# Side-chain swaps in a nanobody against a gammaproteobacterial lipoprotein

Target, a lipoprotein from Gammaproteobacteria (possibly one domain of it): MRPLTIDLHRLEYALDGRDTAEYYLDLENGEIRAVFPGEPAPGVMEKYDVQQDRYLQIEPLELAQSIAMREAFLFTQHDPIAHAVLSNALNGRKPLRTFDFKLEDFPETREAWLRYQTVQLREYAISWLHDNDLEPAGR

Starting nanobody, numbered sequentially like the target: QVQLVETGGGLVQPGGSLRLSCTASGFIGPYRAMTWYRQAPGKQRELVAVIQSSRGNTNYTDSVRGRFTISRDNTKNMVYLQMNSLKPEDTAVYYCNVGFNTSWGQGTQVTVSS

The predicted pose of the binder on its target:
């Protein structure tokens, strides 16, 4: 286990994959850096022939994982209209965007989803840290 | 990714019982949702049961409600599916999953026939 202070909220955001940035964990200090399209990856400019193990890319959830999380959530829901509408959204084009859009029609379901997602992303982030021989430092 | 190993399947007569087990590798926290799916020949894999935490928040597909019970043992990284009053319609390969893991185990075959 590497003892680093890592911001779990930033890790969760990076793993969720909801923007176009790529995220990297700096293994020397535990900081998480965002790299937007058109920017060089971390460490590319630090040495003339850089081959360093300093930065670990934080791979976001794949689309299939993000869909599976929502399907499991919907399986716990008891509003048949919300279930039908949201399940259909997940089977269509742009399933995550459509899911988010349709959720606005179901405020109670939306609140339940946000709580469920928060818990599942935190658990995934902790697992991700363990898979990479890292310890969570707290928040 | 978490690796998953399902066991406990077999051939059973209608009305019988089986207990499926799933061992998950890696660190799985107590609030990570765990699920059972099944896939009959020629059909899509379907959710059967979900458990959101070690203390509850379970749900089941209607066709198994009252007959199947999902549970978990976080100290052993295991999830279980107790299947009672089995019917031929329950014949399928059963798979577990740890929330939204996209890697699947080999599954365990359950066959219910007279």
């Amino acid at each position: 286990m590497r003892p680093l202070t890592i911001d779990l909220h930033r890790l969760e955001y990076a793993l969720d994959g909801r923007d176009t940035a790529e995220y990297y964990l700096d293994l020397e200090n535990g900081e998480i850096r965002a790299v937007f399209p058109g920017e060089p990856a971390p460490g590319v400019m630090e040495k003339y022939d850089v081959q360093q193990d300093r930065y670990l890319q934080i791979e976001p959830l794949e689309l299939a994982q993000s869909i599976a999380m929502r399907e499991a959530f919907l399986f716990t829901q008891h509003d048949p209209i919300a279930h039908a509408v949201l399940s259909n959204a997940l089977n269509g084009r742009k399933p995550l965007r459509t899911f988010d859009f349709k959720l606005e029609d179901f405020p109670e379901t939306r609140e339940a989803w946000l709580r469920y997602q928060t818990v599942q992303l935190r658990e995934y982030a902790i697992s991700w840290l363990h898979d990479n021989d890292l310890e969570p430092a707290g928040r | 990714q978490v690796q998953l190993v399902e066991t406990g399947g077999g051939l059973v007569q209608p009305g019988g019982s089986l207990r499926l087990s799933c061992t998950a590798s890696g660190f799985i926290g107590p609030y990570r949702a765990m699920t059972w799916y099944r896939q009959a020949p020629g059909k899509q894999r379907e959710l059967v049961a979900v458990i959101q935490s070690s203390r509850g928040n379970t749900n089941y597909t209607d066709s198994v409600r009252g007959r199947f019970t999902i549970s978990r043992d976080n100290t052993k990284n295991m999830v279980y599916l107790q299947m009672n009053s089995l019917k031929p319609e329950d014949t399928a390969v059963y798979y577990c999953n740890v929330g939204f893991n996209t890697s699947w185990g080999q599954g365990t075959q359950v066959t219910v026939s007279s």

All structures and outcomes here were computed, and remain predictions untested by experiment.

## Round 1: Phe27Ser and Asn59Trp

Following Phe27Ser and Asn59Trp, the nanobody was predicted to bind far more weakly. In CDR1, Phe27 had rested against the target's Ile126 and His130, while Asn59 in CDR2 had hydrogen-bonded to the backbone of target Phe75. Serine offers little nonpolar surface and tryptophan is much bulkier than asparagine, but the variant could not be placed reliably, leaving the cause unresolved.

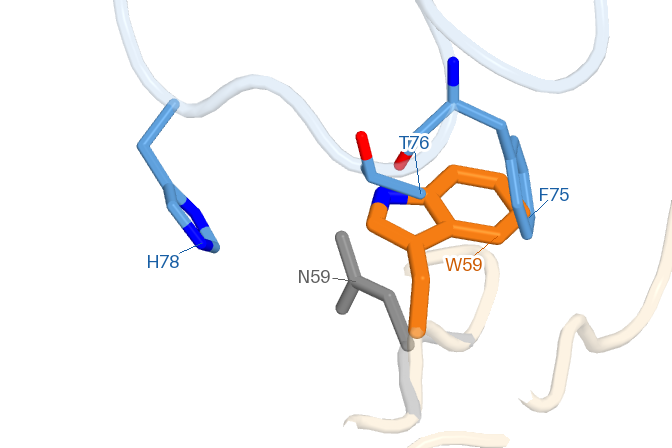
Asn59Trp, overlaid on the earlier pose, near target Phe75, Thr76 and His78 (old side chain gray, new orange, target blue). Dashes in these pictures mark polar contacts in a single prediction; the text counts only contacts that most of the models share.

## Round 2: Asn59Tyr and Phe100Pro

The Asn59Tyr and Phe100Pro variant, modelled with the target, appeared a weaker binder. Tyr59 traded the hydrogen bond for contact with target Phe75 and Thr76. In CDR3, Phe100 had spanned the target's Leu61, Gln65, Ala68, Met69 and Tyr124, whereas proline reached only Leu61 and Tyr124. Either loss could have mattered.

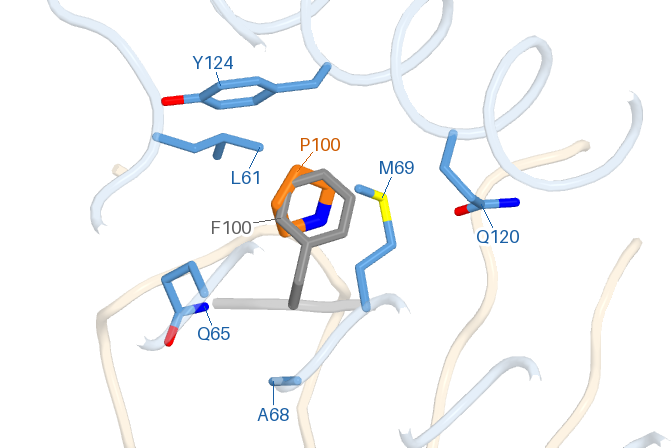
Phe100Pro among target Leu61, Gln65, Ala68, Met69 and Tyr124.

## Round 3: Arg32Met and Ala33Val

With Arg32Met and Ala33Val, the predicted interaction was reinforced. In CDR1, Met32 gave up arginine's hydrogen bond to target Ser127, stayed against Glu123 and reached Tyr124. Val33 kept the backbone hydrogen bond to target Gln120 and leaned on that residue instead of Tyr116. Added nonpolar contact may have outweighed the lost bonds, including one from the binder's Gly29 backbone to Glu123. This variant became the current lead.

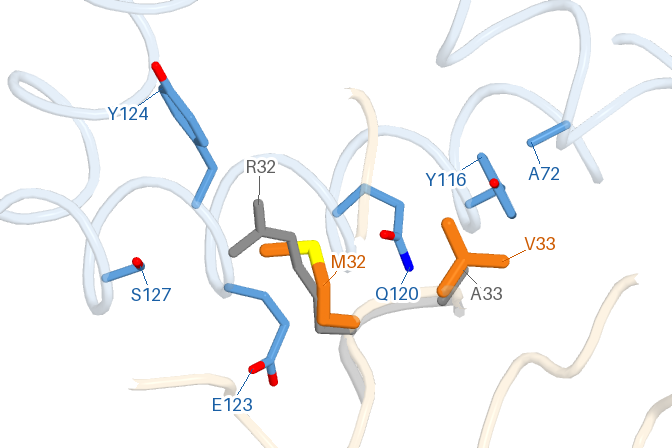
Arg32Met and Ala33Val beside target Tyr116, Gln120, Glu123, Tyr124 and Ser127.

## Round 4: Met32Tyr and Phe100Thr

The Met32Tyr and Phe100Thr swaps sharply reduced predicted affinity, and no dependable binding mode emerged. A rigid ring replaced the flexible methionine beside target Glu123 and Tyr124, while a small polar residue replaced the ring covering Leu61 and Met69. Crowding at the first site and poor filling at the second were both plausible.

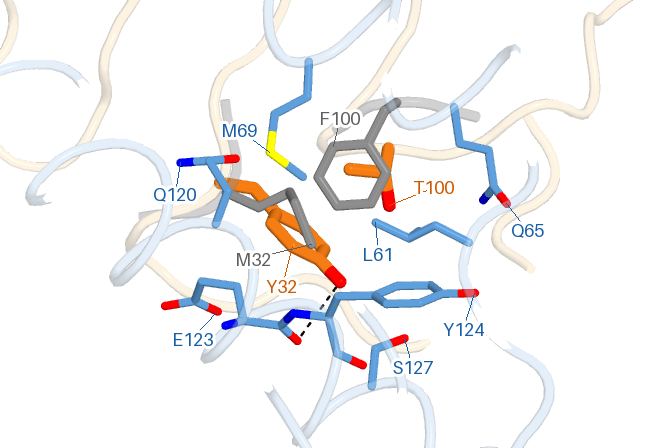
Met32Tyr and Phe100Thr with target Leu61, Met69, Glu123 and Tyr124.

## Round 5: Gly29Asn and Val33Thr

Gly29Asn with Val33Thr came out as probably much looser than the current lead. Gly29, in CDR1, had only grazed target Glu123, and asparagine now hydrogen-bonded to it. Thr33 bonded to target Tyr116 and Gln120. However, the binder's Phe27 lost its backbone bond to Ser127, Met32 left Tyr124 and Phe100 left Gln65. Glycine permits backbone shapes that other residues resist, so replacing it may have disturbed the loop.

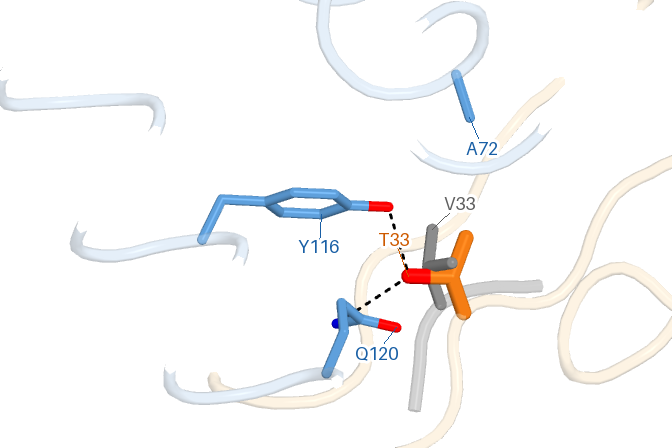
Val33Thr near target Ala72, Tyr116 and Gln120.

## Round 6: Phe27His and Gly29Trp

After Phe27His and Gly29Trp, computed binding was far weaker. His27 retained target His130 but lost Ile126 and the backbone bond to Ser127. Trp29 lay across that same stretch of helix, suggesting that it competed for the surface Phe27 had used. Farther away, the binder's Val50 lost touch with target Thr76.

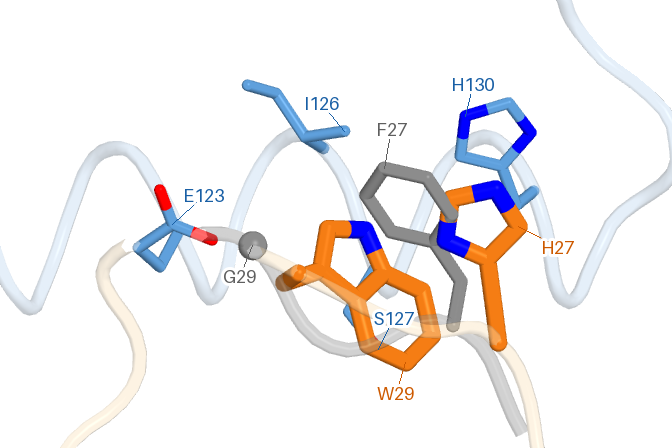
Phe27His and Gly29Trp along target Glu123, Ile126, Ser127 and His130.

## Round 7: Tyr31Leu and Phe100Ile

Modelled in complex, the Tyr31Leu and Phe100Ile variant seemed a much weaker binder, with no trustworthy pose. Tyr31, in CDR1, had lain against target Glu123 and bonded through its backbone to Gln120. Leucine could in principle keep that bond, whereas branched isoleucine might struggle to cover the patch beneath the binder's Phe100.

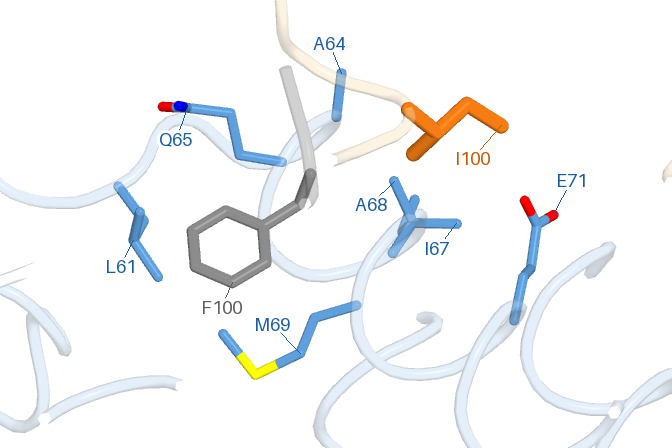
Phe100Ile, overlaid on the earlier pose, near target Leu61, Gln65, Ala68 and Met69.

## Round 8: Arg55Asp and Thr102Lys

Arg55Asp and Thr102Lys together strengthened the modelled interaction. In CDR3, Thr102 had touched target Ala64 and Gln65. The longer, positively charged lysine kept Gln65 and formed a salt bridge with Glu62, in a target loop. Position 55 in CDR2 made no lasting contact as either residue, so the bridge was the likelier explanation, though untested alone. The binder's Phe100 also shifted from Tyr124 toward Ala72. Both swaps joined the current lead.

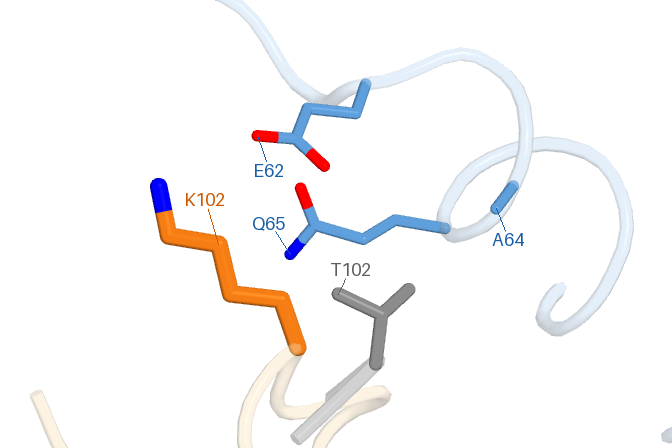
Thr102Lys with target Glu62, Ala64 and Gln65.

## Round 9: Tyr31Phe and Phe100Leu

The Tyr31Phe and Phe100Leu swaps lowered expected affinity. Phe31 lost target Val119 and the backbone bond to Gln120, and only brushed Glu123. Leu100 kept a backbone bond to target Gln65 but moved from Ala68 and Ala72 toward Leu61 and Tyr124. The binder's Phe27 and Val33 also lost backbone bonds, suggesting that these conservative changes had unsettled CDR1.

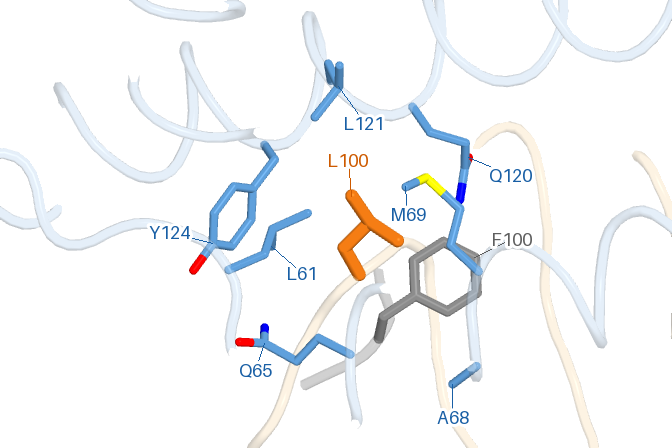
Phe100Leu among target Leu61, Ala68, Met69, Gln120 and Tyr124.

## Round 10: Val33Thr and Gln52Thr

Val33Thr with Gln52Thr was predicted to bind more tightly than the current lead. Threonine resembles valine in shape but carries a hydroxyl, and Thr33 added hydrogen bonds to target Tyr116 and Gln120 while preserving the backbone bond. In CDR2, the shorter Thr52 touched target Thr76 instead of Tyr116. Both swaps were carried forward. Since Thr33 had also appeared in round 5, that setback now pointed toward Gly29Asn.

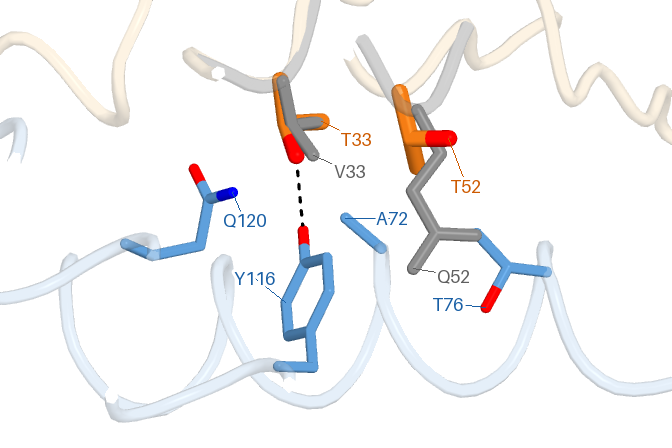
Val33Thr and Gln52Thr beside target Thr76, Tyr116 and Gln120.

## Round 11: Tyr31Leu and Thr52Val

Following Tyr31Leu and Thr52Val, predicted binding was about as strong as before, and the current lead stayed. Leu31 preserved tyrosine's contacts with target Val119, Glu123 and Gln120, adding a backbone bond to Glu123. Val52 exchanged target Thr76 for Tyr116. This tolerance of Leu31 implicated Phe100Ile in round 7, although the surrounding sequence had since changed.

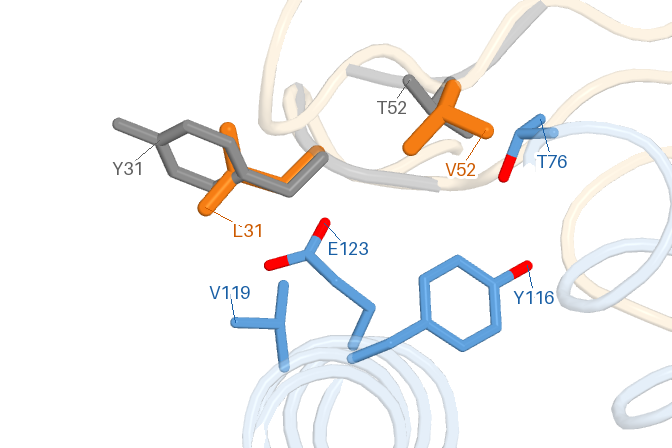
Tyr31Leu and Thr52Val with target Thr76, Tyr116, Val119 and Glu123.

## Round 12: Met32Ser and Thr33Trp

The Met32Ser and Thr33Trp variant appeared, in the model, to bind less well. Ser32 scarcely reached target Glu123, where methionine had rested. Trp33 forfeited threonine's hydrogen bonds and extended to target Ala68, Met69 and Ala72, while the binder's Phe100 lost both alanines. The large ring seemed to displace an existing contact.

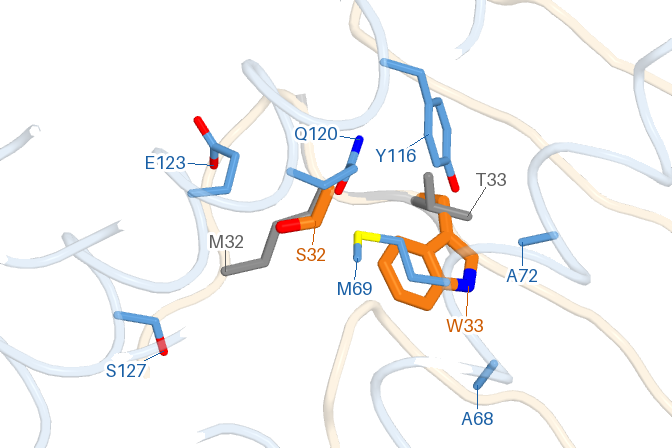
Met32Ser and Thr33Trp near target Ala68, Met69, Ala72, Gln120 and Glu123.

## Round 13: Phe27Ile and Phe100Val

Phe27Ile and Phe100Val undermined the computed interaction. Ile27 held target His130 but no longer covered Ile126 or Ser127. Val100 kept Met69 and the backbone bond to Gln65, yet traded target Ala68, Ala72 and Gln120 for Leu61 and Tyr124. Both replacements were hydrophobic, suggesting that the reach and flatness of one or both rings mattered.

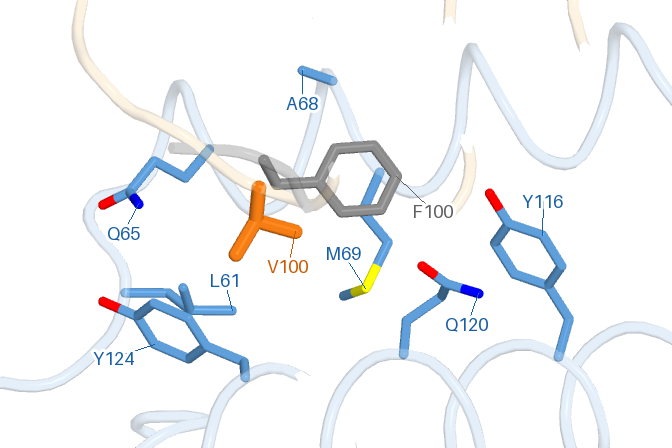
Phe100Val among target Leu61, Gln65, Ala68, Met69 and Tyr124.

## Round 14: Tyr31Ser and Lys102Pro

The Tyr31Ser and Lys102Pro swaps reduced modelled affinity. Ser31 made backbone bonds to target Gln120 and Glu123 but fell short of Val119. Pro102 touched only target Gln65, giving up the salt bridge to Glu62. The result fitted a useful role for that bridge, though the shorter side chain at 31 may have contributed.

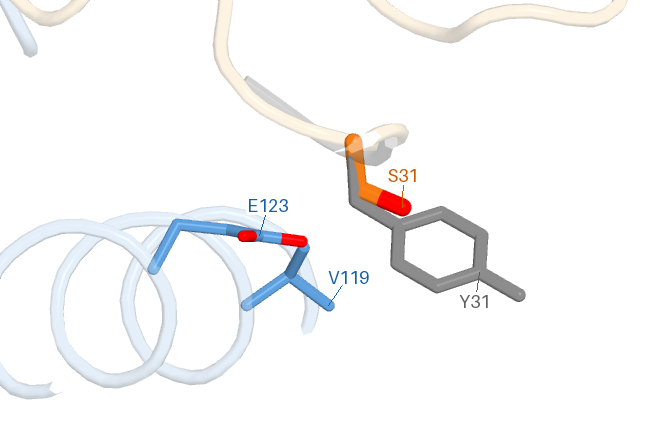
Tyr31Ser beside target Val119 and Glu123.

## Round 15: Gly29His and Val50Ile

Gly29His with Val50Ile was expected to be far looser than the current lead. His29 gained a hydrogen bond to target Glu123, and Ile50 in CDR2 added target Ala72 to valine's contact with Phe75. Only the contact between binder Tyr31 and target Val119 disappeared, too little to explain so large a drop. As in rounds 5 and 6, replacing Gly29 was the suspect.

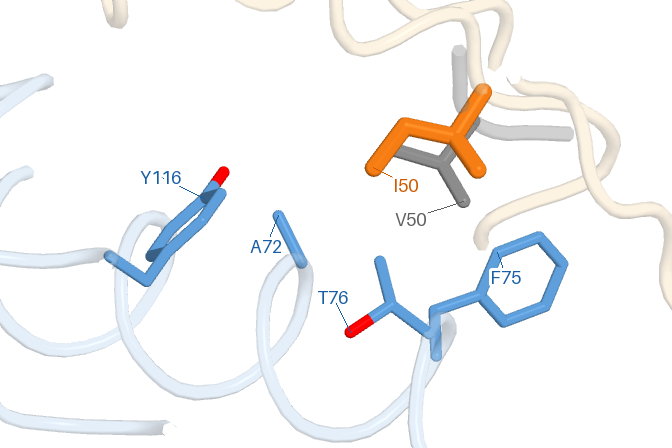
Val50Ile near target Ala72, Phe75 and Thr76.

## Round 16: Tyr31Arg and Thr52Asp

After Tyr31Arg and Thr52Asp, predicted binding was essentially unchanged, and neither swap was kept. Arg31 maintained tyrosine's contacts and added a salt bridge and a backbone bond to target Glu123. Asp52 left target Thr76 and only skimmed Tyr116. A gain may have offset a loss, or both may have mattered little.

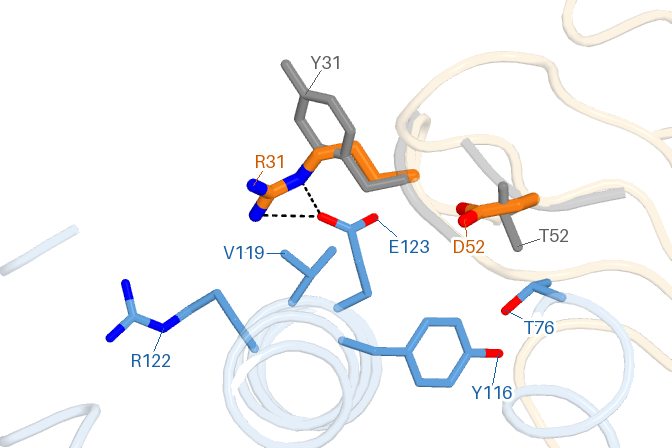
Tyr31Arg and Thr52Asp with target Thr76, Tyr116, Val119 and Glu123.

## The final design and what the target favors

The best design came from round 10 and differed from the start by Arg32Met, Ala33Thr, Gln52Thr, Arg55Asp and Thr102Lys. It was predicted to bind far better than the starting nanobody, through a confidently modelled interface.

Final sequence: QVQLVETGGGLVQPGGSLRLSCTASGFIGPYMTMTWYRQAPGKQRELVAVITSSDGNTNYTDSVRGRFTISRDNTKNMVYLQMNSLKPEDTAVYYCNVGFNKSWGQGTQVTVSS

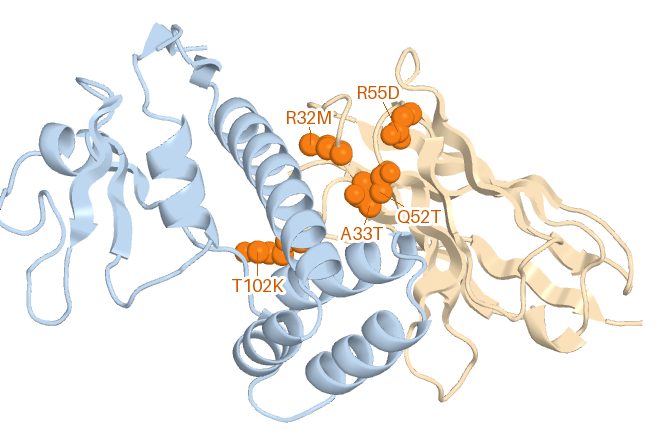
The final complex, with the target pale blue, the binder pale orange and side chains differing from the start as orange spheres.

The predictions favored phenylalanine at two binder positions: 27, against target Ile126, Ser127 and His130, and 100, against Ala68, Met69, Ala72 and Gln120. Every variant replacing either ring fared worse, though each carried a second swap.

Elsewhere in CDR1, they favored glycine at 29, flexible methionine at 32 against target Glu123, and a small hydroxyl-bearing threonine at 33 bonding to Tyr116 and Gln120. Position 31 accepted tyrosine, leucine or arginine, each reaching target Val119 and retaining the backbone bond to Gln120.

Target Phe75 was surrounded by the binder's Val50, Asn59 and framework residues Leu47 and Thr61, and no variant enlarging 50 or 59 helped. Position 52 seemed tolerant, while a positively charged lysine at 102 suited target Glu62.

The predictions argued against any side chain at 29, even one gaining a hydrogen bond, against tryptophan at 33, where it intruded on the binder's Phe100, and against smaller stand-ins for the two phenylalanines.